How can a nanobody grip a surface where greasy and aromatic side chains lie among charged groups and exposed backbone? That is the problem posed by this site on the MD-2-related lipid-recognition domain-containing protein of the Culex pipiens complex.

Target: MVKLRTFFITFWIFCLCKTNYAKFVFNFDLEDNFKQCEDGIPMPALNMSTLKFSELDDSSMQVTGKVIFEDNYPPPIALRLYSLRKMRGAWVPGELSRSDFDVCMKLQIPTEPWYTFTKHFQQKRCPFRKGHEEILPDVPYQDLGLGLPADFAGEWKIFLEIIVNRNGRKVKECLTIPTTILEV

Starting nanobody: QVQLQESGGGLVQPGGSLRLSCAASGLIDDITFMGWFRQAPGKEREFVAMIFWSGSSTDYADSVKGRFTISRDNGKNTVYLQMDSLKPEDTAVYYCAAVSPASGWLINFGQKYSWGQGTQVTVSS

Co-folded model of the target and the binder:
């Protein structure tokens, strides 16, 4: 009687808590948004120097400018996303991760986090050749459609590795995105 | 799959030292971090130390900073935990862990952990 009723009430409370959300907070300066990875792996060959980041409202950002491909990005383009989060004074492996052998076939899938930006590309498919330009026309972004749980709140470092073949060589590129996740 | 082989646990007096080893094999190209966790009886498994798989950056739990050092052997896919100035509260089963990104159609909430079977460290009072 009491045990079963208590279990259902506890189960419902637990389910409601799983619908809590959180949001990313990104930095305003390009240099603070995209940093080199700690092991000295080269940054992606993307010229983002004209990108301007501004606050749209309390919890969303806007980016405007050009992305210029400074080297070739032929298929397959492998992606490895992983993270650290700060817990009790130490950086520990975080829950945010993704591994993909070829993102080229997914660039225009609306549920993918990059779609917020790639939907504005003139060129919808790989390869992207050296010298190619894409424009981001006042693009708003917030949580990239991830639906973050509230217990992810805190300080994070997100690492994005890009792996491509250029001239018969496998090349790894990496960038670091320091970010804060805030409970909504 | 990543397989982890731990070694180096044992019994030591307070103030003593031990060096744990963890050899990784299998699909090691997917590893992003390796580290050590520990679990005392009746307690939750807790973070001890972490190292980047492709580099030298490390971090530690506050309780072990300055006493423990994590390092990686070049070319052997082996991670070490040098434990100095050991205290009775360091008594636990120590687990090696290898962390890899999850795969899927969408970003998943979770990294893939591979665990060793654990090695007992006992600091006698």
């Amino acid at each position: 009687m009491v045990k079963l009723r208590t279990f259902f009430i506890t189960f419902w409370i637990f389910c409601l808590c799983k619908t809590n959300y959180a949001k990313f907070v990104f930095n305003f300066d390009l240099e603070d948004n995209f940093k080199q990875c700690e092991d000295g792996i080269p940054m992606p060959a993307l010229n983002m120097s004209t990108l301007k980041f501004s606050e749209l409202d309390d919890s969303s950002m806007q980016v405007t400018g050009k992305v210029i491909f400074e080297d070739n990005y032929p298929p397959p383009i492998a992606l490895r996303l992983y993270s650290l989060r700060k817990m009790r004074g130490a950086w520990v492996p975080g829950e945010l991760s993704r591994s993909d052998f070829d993102v080229c076939m997914k660039l225009q899938i609306p549920t993918e986090p990059w779609y917020t930006f790639t939907k504005h590309f003139q060129q919808k498919r790989c390869p992207f050749r050296k010298g190619h330009e894409e424009i981001l026309p006042d693009v708003p972004y917030q949580d990239l459609g991830l639906g973050l749980p509230a217990d992810f709140a805190g300080e994070w470092k997100i690492f994005l590795e890009i792996i491509v073949n250029r001239n018969g060589r496998k090349v790894k590129e990496c960038l670091t995105i320091p970010t804060t996740i805030l409970e909504v | 799959q990543v397989q982890l082989q731990e070694s180096g646990g044992g019994l030591v007096q307070p103030g003593g030292s031990l060096r744990l080893s963890c050899a990784a094999s299998g699909l090691i190209d997917d590893i992003t971090f390796m580290g050590w966790f520990r679990q005392a009886p009746g307690k939750e498994r807790e973070f001890v130390a972490m190292i980047f798989w492709s580099g030298s950056s490390t971090d530690y739990a506050d309780s072990v900073k300055g006493r423990f050092t994590i390092s990686r052997d070049n070319g052997k896919n082996t991670v070490y935990l040098q434990m100095d100035s050991l205290k009775p509260e360091d008594t636990a089963v120590y687990y090696c862990a290898a962390v890899s990104p999850a795969s899927g159609w969408l970003i998943n909430f979770g990294q893939k952990y591979s665990w060793g079977q654990g090695t007992q460290v006992t600091v006698s009072s």

All structures and outcomes here come from computational predictions assessed at the interface, not from measurement. Numbering runs sequentially along each chain rather than following an antibody scheme. Each variant makes swaps in the working design, the best nanobody so far, and is compared with it.

Problem: What do I107L and Q111M do together in CDR3?

Solution: The pair is predicted to be very harmful. Binder I107 rests on target L146, while Q111 hydrogen-bonds to the backbone of target S83 and G94. The variant cannot be placed reliably. Methionine lacks glutamine's hydrogen-bonding amide, a plausible cause, but neither swap is tested alone.

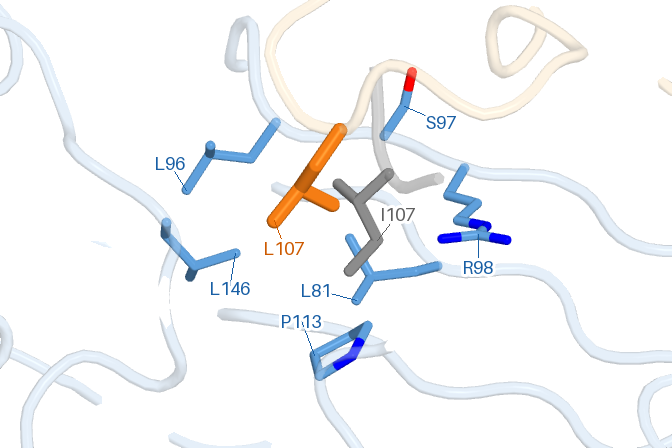
I107L near target L96 and L146, with the old side chain gray, the new one orange and target residues blue. Dashes in these pictures mark polar contacts in a single prediction; the discussion ignores those that don't recur across predictions.

Problem: How does S54A in CDR2 fare with P101S in CDR3?

Solution: This variant is predicted to be severely damaging. Binder S54 grazes target D39 and I41, and P101 lies against target S99. No dependable arrangement emerges afterward; losing either the hydroxyl or proline's stiffness could matter.

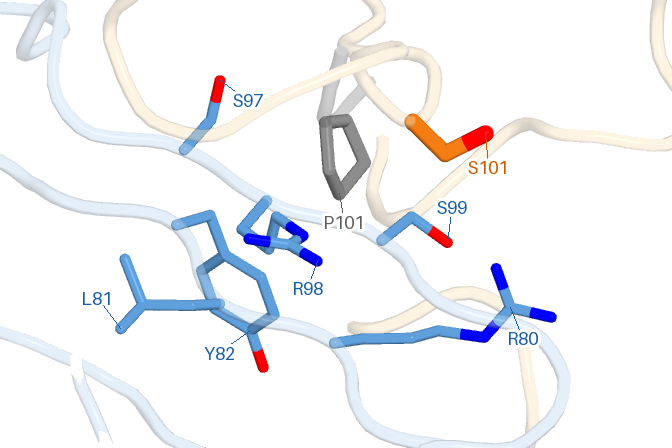
P101S beside target R80, Y82 and S99.

Problem: What follows from Y113L in CDR3?

Solution: Leucine is predicted to be highly harmful. Binder Y113 only brushes target P93, and the variant's placement is uncertain, so the contacts do not explain a loss this large.

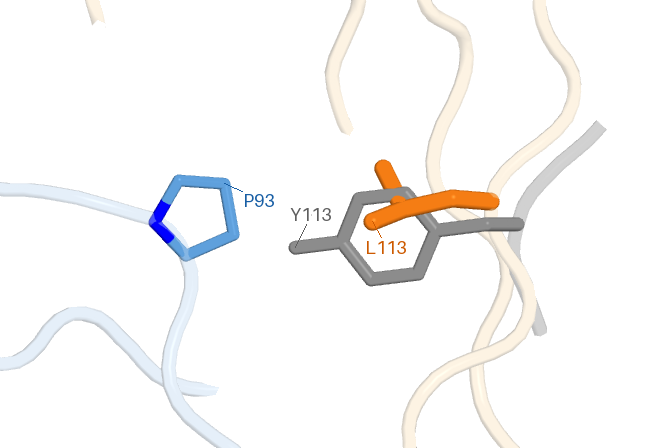
Y113L next to target P93.

Problem: What if G55I adds a side chain in CDR2?

Solution: The addition is predicted to be very damaging. Binder G55 scarcely reaches target D39, and the variant has no trustworthy fit. The loop may need glycine's small size or backbone freedom.

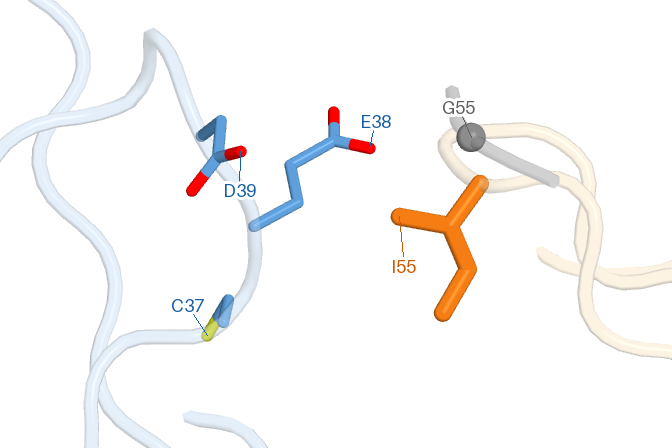
G55I with target C37, E38 and D39.

Problem: How does CDR1 respond to F33I?

Solution: Removing the ring is predicted to be strongly harmful. Binder F33 nestles against target Y82, L84 and P93, whereas isoleucine leaves the binding geometry unresolved. A shorter, branched side chain probably cannot span this hydrophobic patch.

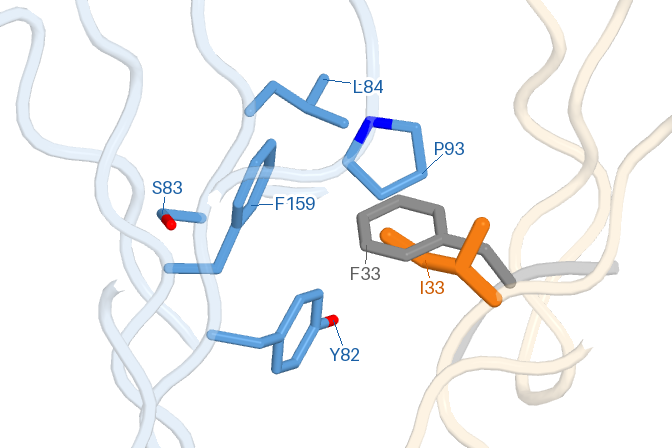
F33I among target Y82, L84 and P93.

Problem: And F33W at the same position?

Solution: Tryptophan is also predicted to be strongly harmful. It gives no convincing model of the complex, suggesting that the patch suits phenylalanine's particular shape more than aromatic rings in general.

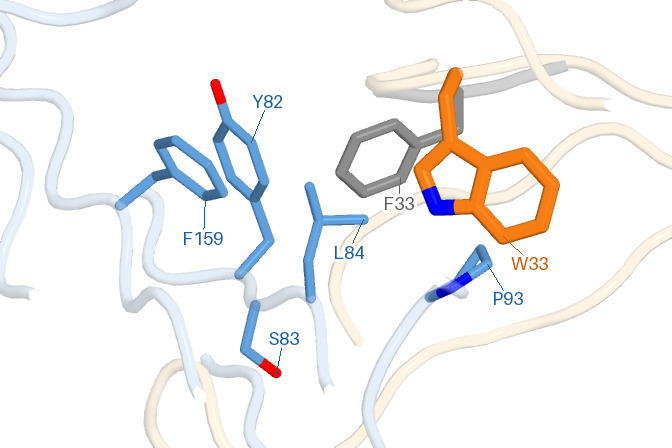
F33W laid onto the earlier design's pose, near target Y82, L84 and P93.

Problem: What does T32I do in CDR1?

Solution: The swap is predicted to be helpful, and this variant replaces the starting nanobody as the working design. Both side chains lean on target Y82, whose ring may prefer a wholly nonpolar neighbor.

Elsewhere, binder K112 gains a salt bridge with target E95 and a hydrogen bond to the P93 backbone, and the backbone of binder S103 bonds to target R98. Binder F52 loses contact with target E38, and binder G110 loses its backbone hydrogen bond with target E95.

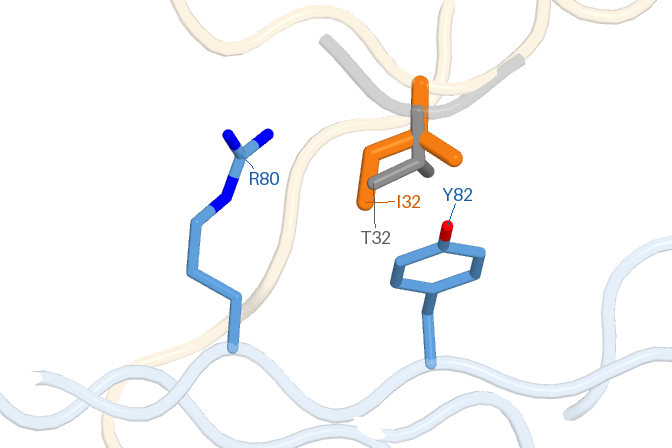
T32I beside target R80 and Y82.

Problem: What happens when Y113W enlarges a CDR3 ring?

Solution: The larger ring is predicted to be very damaging. Binder Y113 now sits against target P93, but the variant's position is unclear. Since leucine also fares badly, tyrosine's shape or hydroxyl may matter.

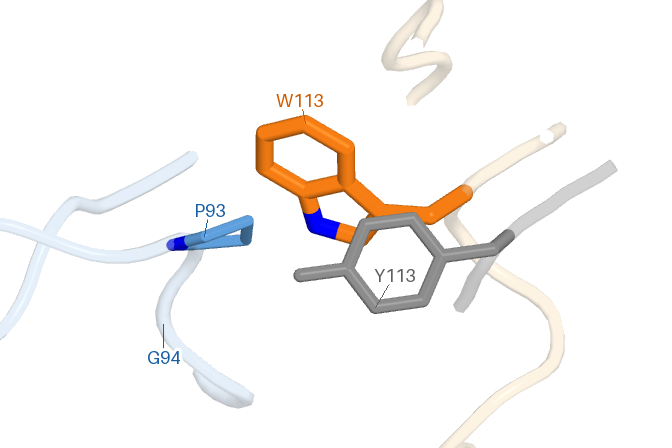
Y113W near target P93 and G94.

Problem: How do D30Y in CDR1 and D59R in CDR2 combine?

Solution: Together they are predicted to be severely harmful. The backbone of binder D30 hydrogen-bonds to target R80, while D59 touches target A90 and W91 and bonds to the W91 backbone. No reliable complex results. Removing two negative charges and adding bulk could disturb either site.

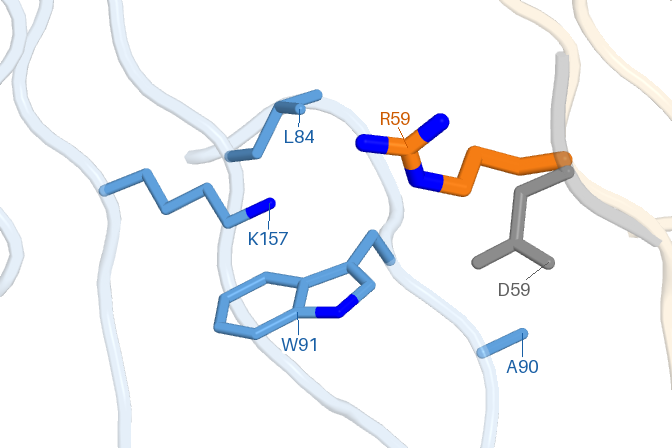
D59R laid onto the earlier design's pose, near target A90, W91 and K157.

Problem: What comes of P101N with L106D in CDR3?

Solution: These swaps are predicted to be highly damaging. Binder P101 skims the target around R80 and S99, and L106 rests on target L96 and L148. The new contacts are uncertain. A charge among leucines could be costly, as could a looser loop.

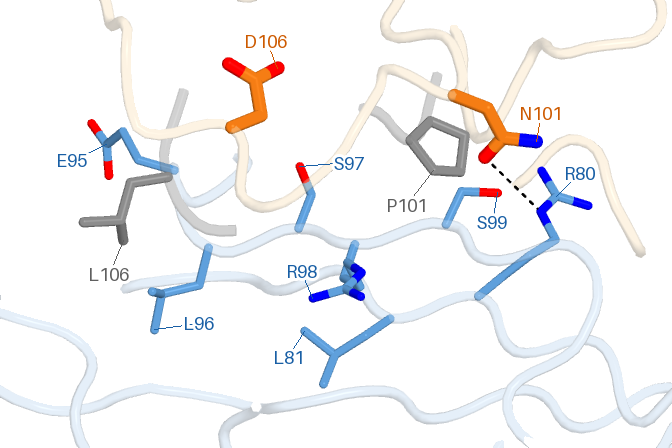
L106D and P101N with target R80, L96 and S99.

Problem: What about F33D in CDR1 with L106F in CDR3?

Solution: The combination is predicted to be very harmful. Binder F33 and L106 both meet hydrophobic target surfaces, and the variant finds no credible placement. F33D is suspect given the other swaps there, but L106F cannot be judged separately.

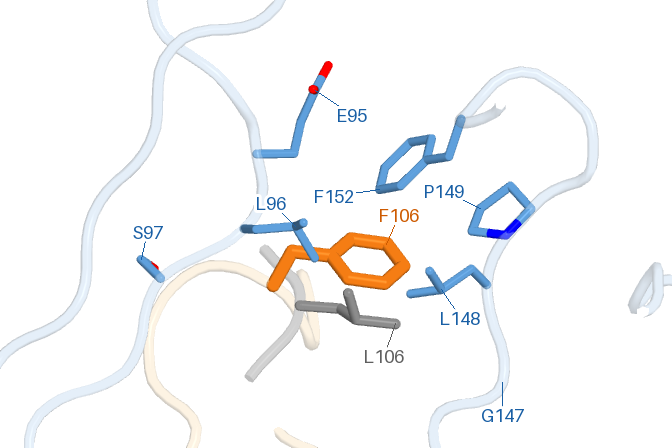
L106F among target L96, L148 and F152.

Problem: What does trimming one carbon with I32V do in CDR1?

Solution: Valine is predicted to be advantageous and enters the working design. It keeps the contact with target Y82, while binder F33, F52 and P101 gain packing against target S83, E38 and Y82, respectively. Binder K112 loses its hydrogen bond to target P93. The smaller nonpolar group may let nearby residues settle closer.

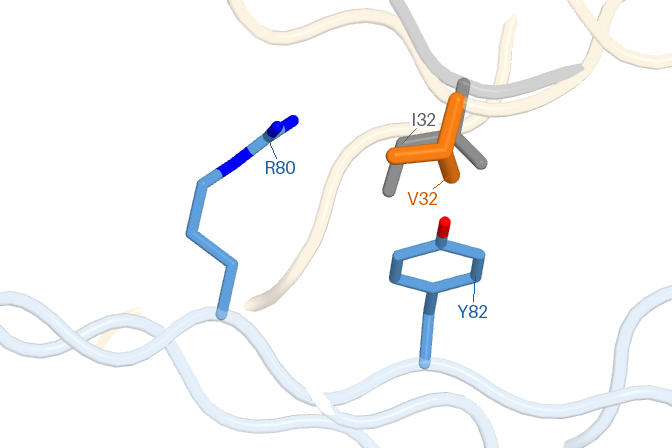
I32V beside target R80 and Y82.

Problem: How does G55Y play out in CDR2?

Solution: Tyrosine is predicted to be severely damaging. Where glycine has no lasting contact, it presses against target E38 and I41 and hydrogen-bonds to E161. However, binder F52 parts from target E38, and binder D59 stops packing against target A90. The new contacts seem to come at the expense of the existing fit.

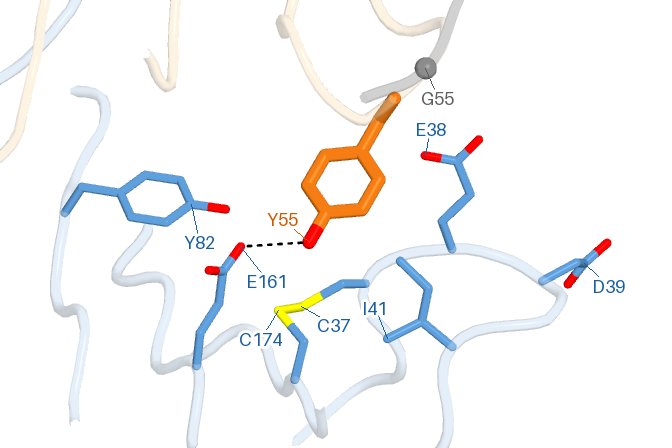
G55Y with target E38, I41 and E161.

Problem: What results from M50W plus G55R in CDR2?

Solution: This pair is predicted to be strongly harmful. Binder W50 keeps methionine's contact with target L84, reaches P93 and hydrogen-bonds to the W91 backbone. Binder R55 touches target E38, hydrogen-bonds to Y82 and forms a salt bridge with E161. Yet binder F52 loses target E38 and L84, and binder F33 loses target S83. Either bulky newcomer may displace these rings.

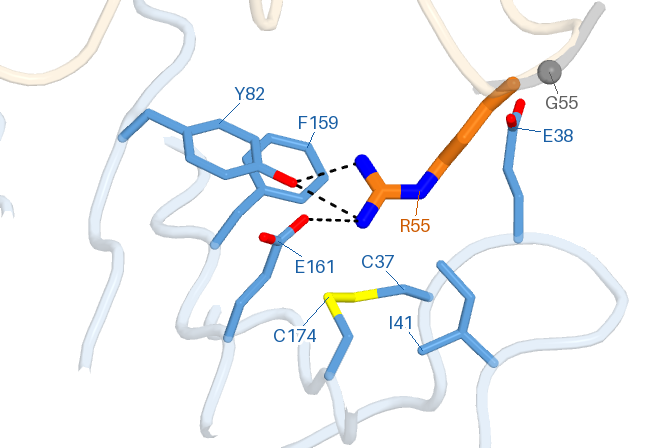
G55R near target E38, Y82 and E161.

Problem: What do G104D and F109V do together in CDR3?

Solution: They are predicted to be helpful, and both join the working design. Binder D104, like glycine, only grazes target S97 and R98. Binder F109 lies against target E95 and F152, whereas valine holds no steady contact.

The gains appear elsewhere: binder W105 hydrogen-bonds to target E112 and meets W114, and binder K112 regains its bond to the target P93 backbone. The loop may be reseating itself, though neither swap can be credited alone.

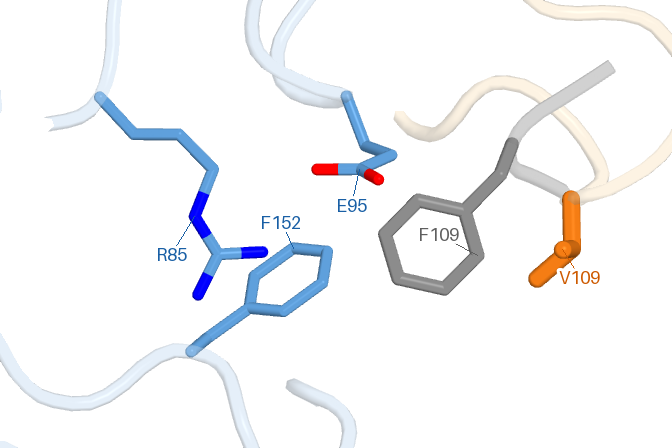
F109V with target R85, E95 and F152.

The best design overall carries T32V, G104D and F109V, a set predicted to be highly advantageous over the start, and its interface is modelled with confidence.

Final nanobody: QVQLQESGGGLVQPGGSLRLSCAASGLIDDIVFMGWFRQAPGKEREFVAMIFWSGSSTDYADSVKGRFTISRDNGKNTVYLQMDSLKPEDTAVYYCAAVSPASDWLINVGQKYSWGQGTQVTVSS

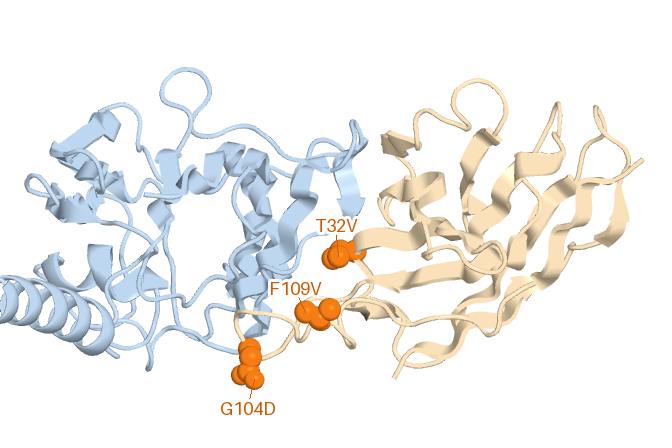
The whole final complex, with the target pale blue, the binder pale orange and side chains that differ from the start as orange spheres.

The predictions favor a binder with closely fitted hydrophobic side chains: a small nonpolar valine at 32 against target Y82, phenylalanines at 33 and 52 around target L84 and F159, and tyrosine at 113 on target P93. In CDR3 they favor D104 with V109, which accompanies binder W105 lying against target P113 and W114, and binder L106 against target L148.

Polar links complete the modelled interface. Binder S54 and S56 bond to the target's acidic E38–D39 loop, binder D59 bonds to the target W91 backbone, and binder K112 pairs with target E95.

The predictions argue against replacing binder F33 or Y113, putting bulk at binder position 55, or gaining new contacts at the cost of binder F52's packing.